# Reading a nanobody interface through its mutants

The target is the bleomycin resistance protein from Rhodobacterales.

Target sequence: MAPISFLETAPIFRSYDEAKARDFYIDWLGFEVSFEHRFAPELPLYMGVQRAGFVLHLSEHHGDATPGSTAFVRMTGIEDFHDEILARPNRNNRPGLDRMPWGLQVEVTDPFGNRIRFCE

Starting nanobody, numbered sequentially rather than by an antibody scheme: QVQLQESGGGLVQAGGSLRLSCTTSGFVSFILESSWFRQAPGEEREFVGAIYALRGRTDYADSVKGRFTISRDNAKNTFYLQMNSLKTEDTAVYYCARAIFRGVTKGEDVWGQGTQVTVSS

Folding the sequences together gives this model.
Amino acid sequence: MAPISFLETAPIFRSYDEAKARDFYIDWLGFEVSFEHRFAPELPLYMGVQRAGFVLHLSEHHGDATPGSTAFVRMTGIEDFHDEILARPNRNNRPGLDRMPWGLQVEVTDPFGNRIRFCE
Amino acid sequence: QVQLQESGGGLVQAGGSLRLSCTTSGFVSFILESSWFRQAPGEEREFVGAIYALRGRTDYADSVKGRFTISRDNAKNTFYLQMNSLKTEDTAVYYCARAIFRGVTKGEDVWGQGTQVTVSS
């Protein structure tokens, strides 16, 4: 028997609007699209996004994810990241750089109620 | 290489039934979506239906709802299109396709070569 090994991880967040997802993750947070699948225009989009080793899947498929999920992400360079996203327009987000007992934190909320807590 | 092979096509009378199979060979980390498309001569390729990874949820084109059913047998790495109450307008080459992962950042679409379905009146 092979030993137990966990090879790759990709959280799945619920999405229900492609334009809003791209505006938030690609245009604002600076993620890149890894892949996307939609065989026909009327079908749900499934999109992989990533930045600097953080991988996330965004699914419009019913049942893939519960709306309002949260991810906690340890990182380096959080002050530069915070400056970067504040320099870009986003009507619904002006996150602070907060000192928490576990480190400096930036929390963002996407258009669907999902949250990411970036922490250094 | 991941490959898809359709089978089960043929000639059938209107009102009849036919079952198509699509078998996947090669290494796949995850299959997100398994779909059937069709193309009649001189027409654009048309979506027929899909079955998705989570809970086996399905979607169908309006033209086939209630007559066609998609199912899968994961142990055989095969999914199916059951076509009932066939009409002459269902005559087409049927293609299977799968959206697959080779890793969490590597997704791709794979297509079969097609199988002919002919519905005679």

Every structure and binding outcome here comes from prediction, and none has been measured.

## Around target H37 and F39

Can you tell me whether D109E, in the binder's CDR3, tends to improve or spoil predicted binding?

Result: It tends to improve it, and this mutant becomes the baseline. Aspartate hydrogen-bonds to target H37 and rests against target F39. Glutamate keeps both contacts and also packs against H37, so its extra methylene probably lets it lie more closely along the histidine.

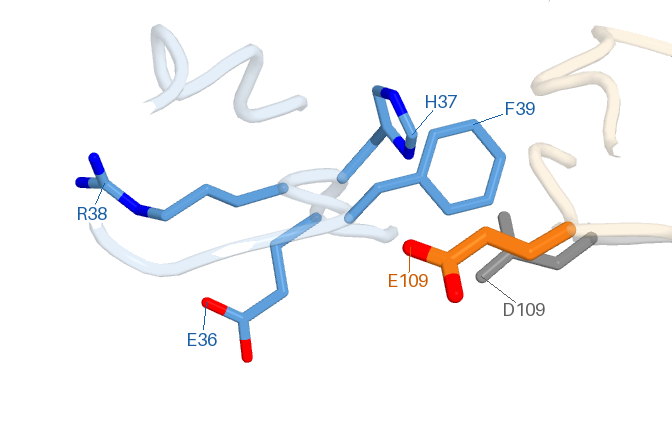
D109E beside target H37 and F39, with the old side chain gray, the new one orange and target residues blue. The close-ups each come from a single predicted structure, whose polar contacts are dashed; some don't hold up in repeat predictions, and the text doesn't count them.

Would E33D, in the binder's CDR1, help or hurt the interaction?

Result: Hurt, by prediction, so E33 stays. In the baseline it hydrogen-bonds to target H37 and lies against target F39. Aspartate does both and even adds packing with H37, so the contacts do not explain the loss.

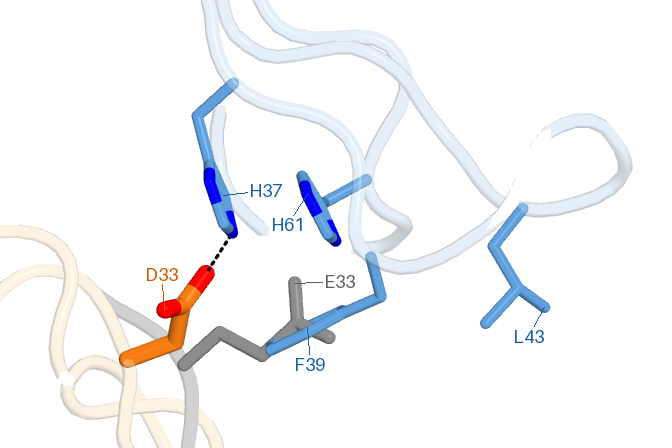
E33D near target H37, F39, L43 and H61.

## CDR2 and the target loop from H61 to D64

In which direction does the binder mutation R55S shift predicted affinity?

Result: Neither; affinity is expected to stay about the same, and the baseline stands. Arginine only grazes target G63, and serine only grazes target H62. Binder Y52 gains a contact with target P44, to no evident benefit.

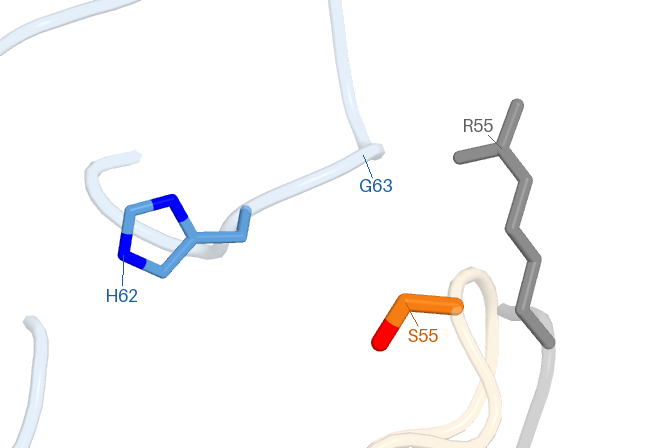
R55S beside target H62 and G63.

How would you rate Y52S and L54I, made together in CDR2?

Result: Neutral for predicted binding, and neither is kept. Binder Y52 sits against target H61, and L54 against target G63 and D64. Their replacements merely brush H61 and D64, respectively, which suggests that this packing contributes little.

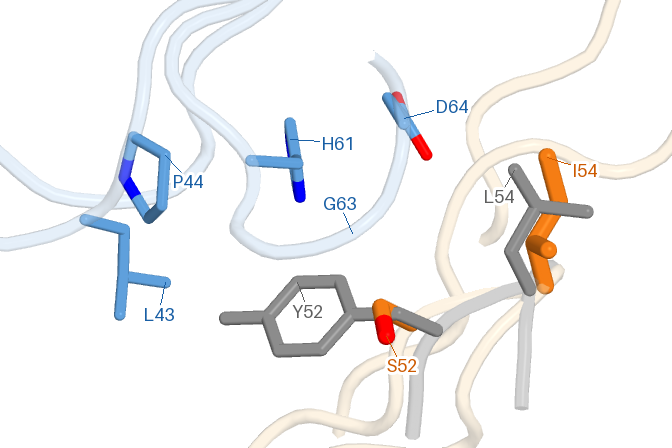
Y52S and L54I near target H61, G63 and D64.

## Facing target E8 and H37

How would G103S, in the binder's CDR3, change the interaction?

Result: It is predicted to strengthen it, and S103 joins E109 in the baseline. Glycine and serine both only skim target E8. Elsewhere, binder F101 loses contact with target Y46, and binder T105 with target S34. These contacts do not account for the gain, though serine may restrain a loop that glycine leaves flexible.

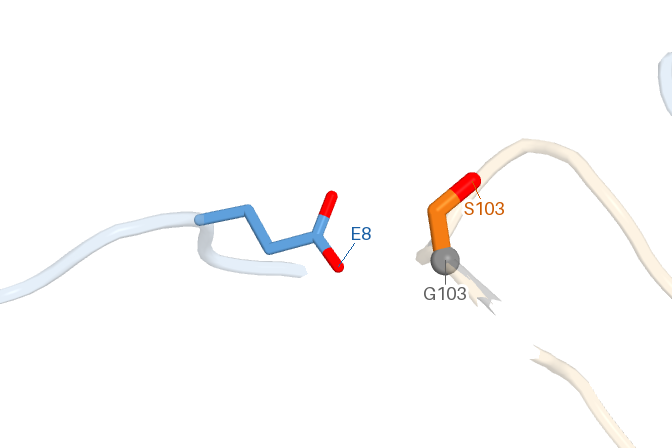
G103S beside target E8.

Does E33Y, back in CDR1, impair binding?

Result: Yes, modelled binding is impaired, and E33 stays. Tyrosine keeps the contact with target F39 and reaches target H61, but gives up the hydrogen bond to target H37. Since aspartate keeps that bond and also fares worse, the position seems to need glutamate's length as well as its carboxylate.

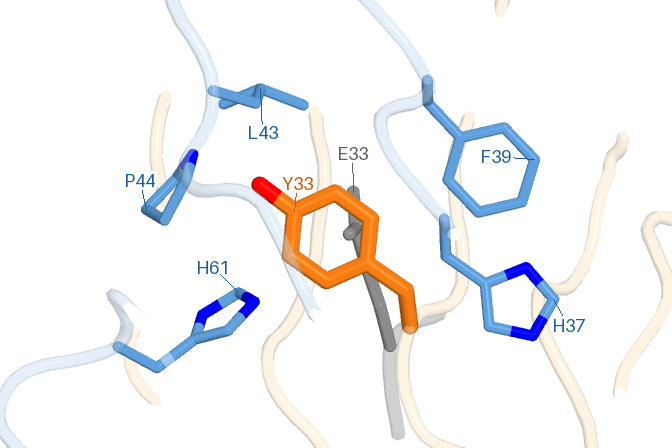
E33Y among target H37, F39 and H61.

Would you say that S103H, in CDR3, tends to improve or spoil binding?

Result: The prediction is that it spoils it, so serine stays. Histidine makes the same glancing contact with target E8, leaving the loss unexplained. Its ring may simply be harder for the loop to accommodate.

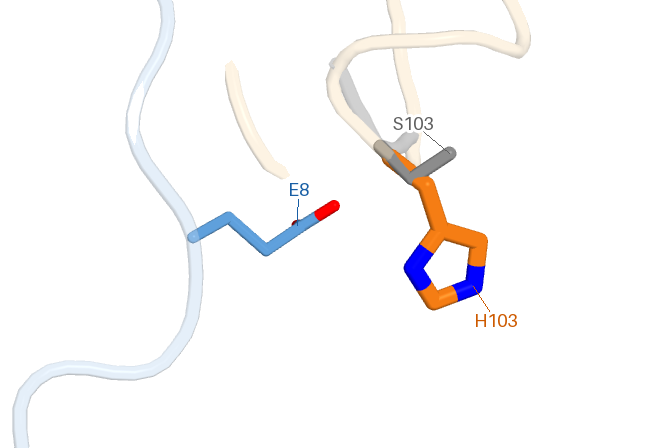
S103H beside target E8.

## The target's strands and neighbouring loops

Would G107W, further along CDR3, help or hurt?

Result: It hurts the computed interaction and is dropped. Glycine hardly reaches target F35, whereas tryptophan lies against both F35 and target H57. Binder T105 regains target S34, but binder F101 loses H57. The large indole may be crowding out a useful neighbour.

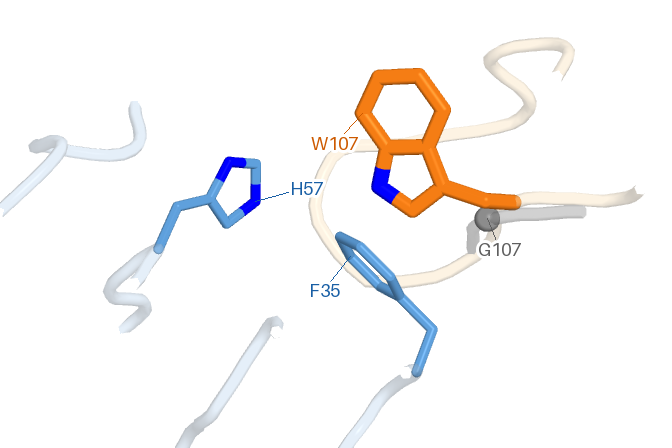
G107W with target F35 and H57.

Which way does affinity move with the CDR3 mutation V104W?

Result: Sharply downward, in the prediction, and valine stays. Binder V104 hydrogen-bonds through its backbone to target E8 and H57, and nestles against target E8, A10 and V55. The tryptophan mutant cannot be placed reliably on the target. A plausible reading is that the ring does not fit where the backbone must approach so closely.

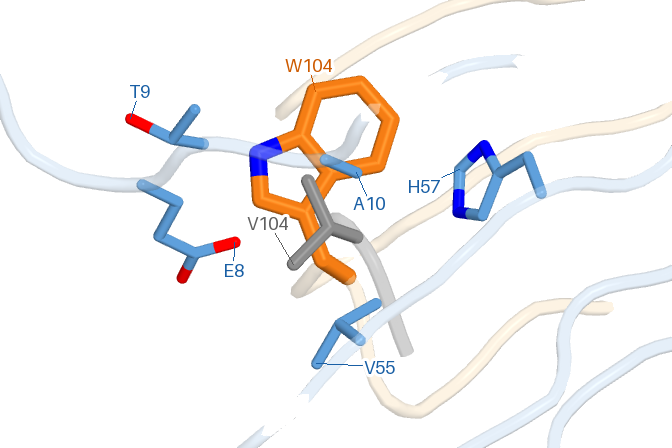
V104W among target E8, A10, V55 and H57.

How do you rate Y52S in CDR2 combined with T105V in CDR3?

Result: Most likely neutral for predicted binding, so neither is carried forward. Serine again loosens the contact with target H61. Valine, shaped like threonine but nonpolar, keeps target V55 and adds target S34. Binder F47 and D59 pick up target A40 and L43, respectively, while binder W111 loses target F39. These changes may cancel, or each may matter little.

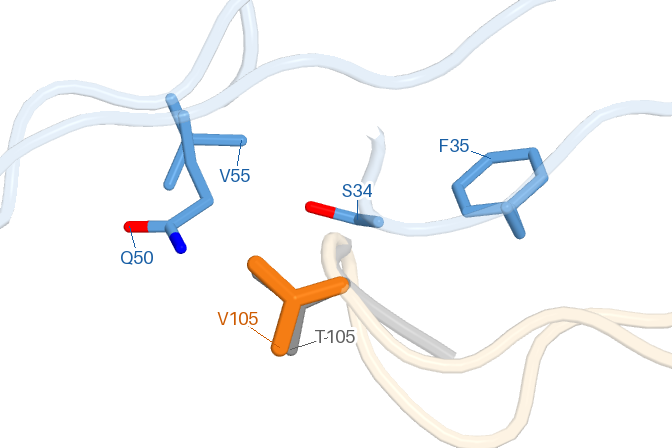
T105V near target S34, F35, Q50 and V55.

How would the CDR3 pair G107E and E109Y change the interaction?

Result: It is expected to weaken it greatly, and the baseline stands. Binder G107 has only a faint contact with target F35, while E109 hydrogen-bonds to target H37 and packs with H37 and F39. The mutant yields no trustworthy bound arrangement. A charge beside F35 or the lost carboxylate beside H37 could be responsible, but the two are not tested separately.

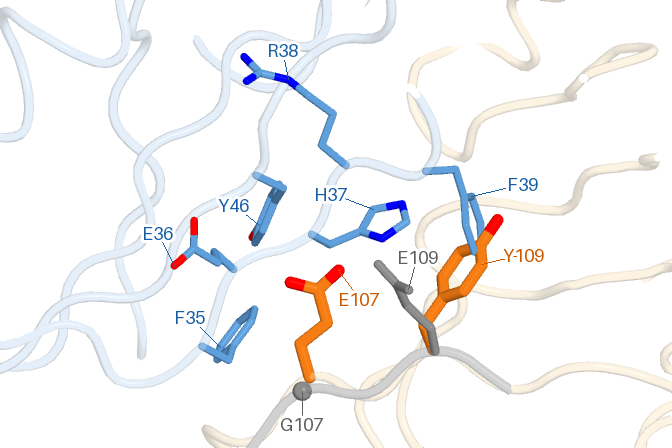
G107E and E109Y laid onto the baseline's pose, near target F35, H37 and F39.

Does K106I, also in CDR3, impair binding?

Result: No; predicted binding is about the same, and the baseline keeps lysine. Both side chains scarcely meet target F35, so the added hydrophobicity probably has little to act on. A contact gained between binder L32 and target H37 brings no clear advantage.

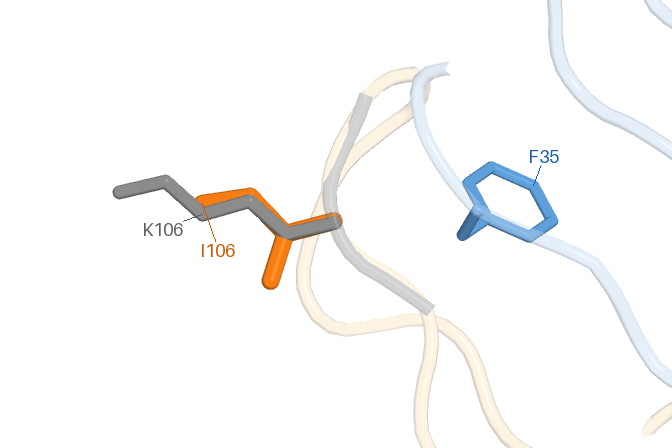
K106I beside target F35.

Can you say whether the binder mutation S103R tends to improve or spoil binding?

Result: It tends to spoil modelled binding, and S103 remains. Arginine could in principle form a salt bridge with target E8, yet it only brushes that residue, as serine does. Binder T105 gains target Q50 without rescuing the mutant. Taken with histidine, this suggests that position 103 prefers a small side chain.

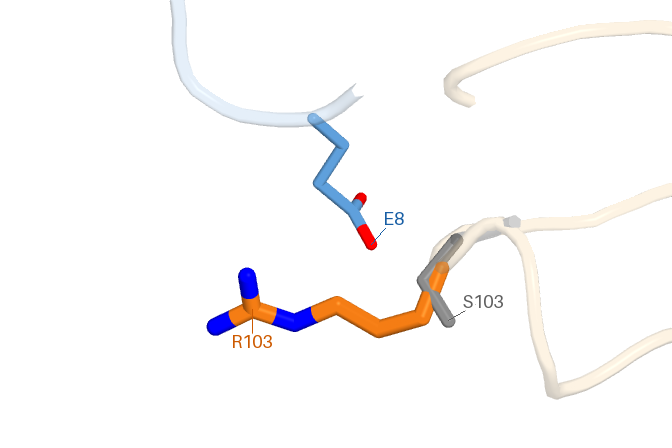
S103R beside target E8.

Would V104I in the binder help or hurt?

Result: Neither, really, as computed, so valine is retained. Isoleucine preserves the backbone hydrogen bonds to target E8 and H57 and the packing with target E8, A10 and V55. It adds target T9, and binder L32 gains target H37. The site apparently has room for one more carbon, though not for tryptophan.

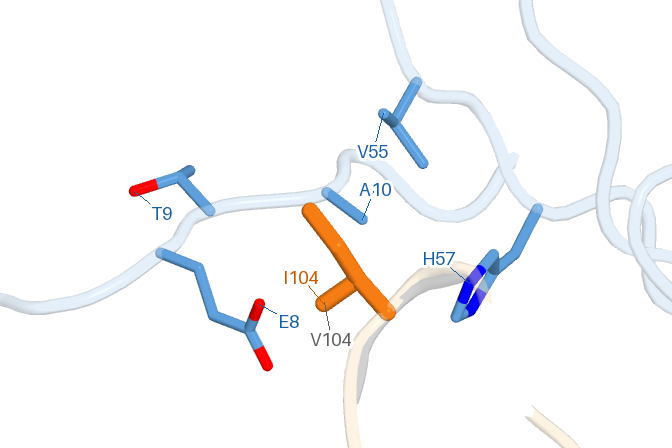
V104I among target E8, T9, A10, V55 and H57.

In which direction do R57G in CDR2 and G107L in CDR3 together shift affinity?

Result: Upward; predicted affinity rises greatly, and both enter the baseline. Binder R57 only grazes target H62, and glycine there has no steady contact. At 107, a faint touch on target F35 becomes packing against F35 and H37. Binder L32, F37 and Y52 also gain target H61, A40 and P44, respectively.

Leucine plausibly covers the two rings without displacing binder F101, as tryptophan seems to. Removing the arginine may also help CDR2 settle, however, so neither mutation can take the credit alone.

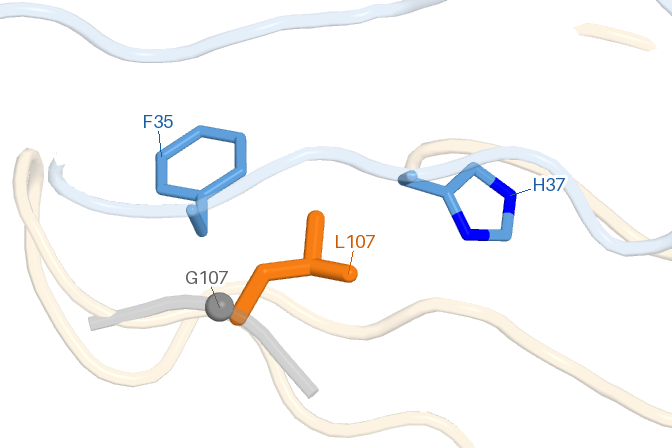
G107L beside target F35 and H37.

## The whole interface

The best design carries R57G, G103S, G107L and D109E. It is predicted to bind far better than the start, with a confidently modelled interface.

Final sequence: QVQLQESGGGLVQAGGSLRLSCTTSGFVSFILESSWFRQAPGEEREFVGAIYALRGGTDYADSVKGRFTISRDNAKNTFYLQMNSLKTEDTAVYYCARAIFRSVTKLEEVWGQGTQVTVSS

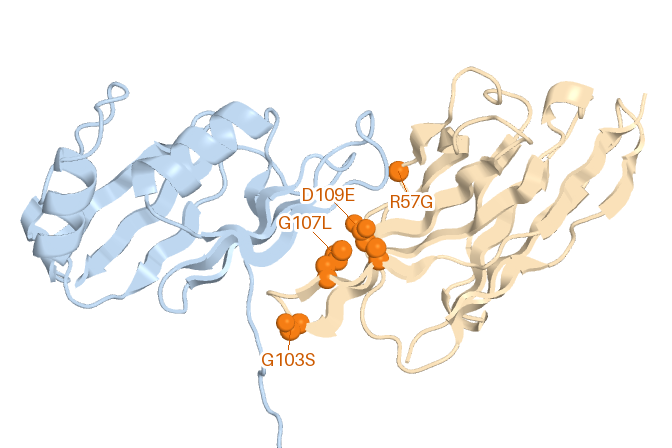
The final complex, with the target pale blue, the binder pale orange and side chains that differ from the start as orange spheres.

What does this target want? The predictions favor a binder that covers its aromatic side chains and offers hydrogen bonds to its histidines. Binder E33 and E109 both bond to target H37, and glutamate outranks aspartate at each. Together with binder S35, F37, A97, A99 and W111, which are not varied here, they also surround target F39.

In CDR3, the predictions favor valine or isoleucine at 104, with its backbone bonded to target E8 and H57, serine at 103, and room for F101 against target F35, Y46 and H57. Leucine at 107 is favored, at least alongside glycine at 57. Binder positions 52, 54, 55, 105 and 106 tolerate the mutations tried.

The predictions argue against tryptophan at 104 or 107, large side chains at 103, tyrosine at 33, and G107E paired with E109Y. On this surface, a side chain's fit appears to matter more than its reach.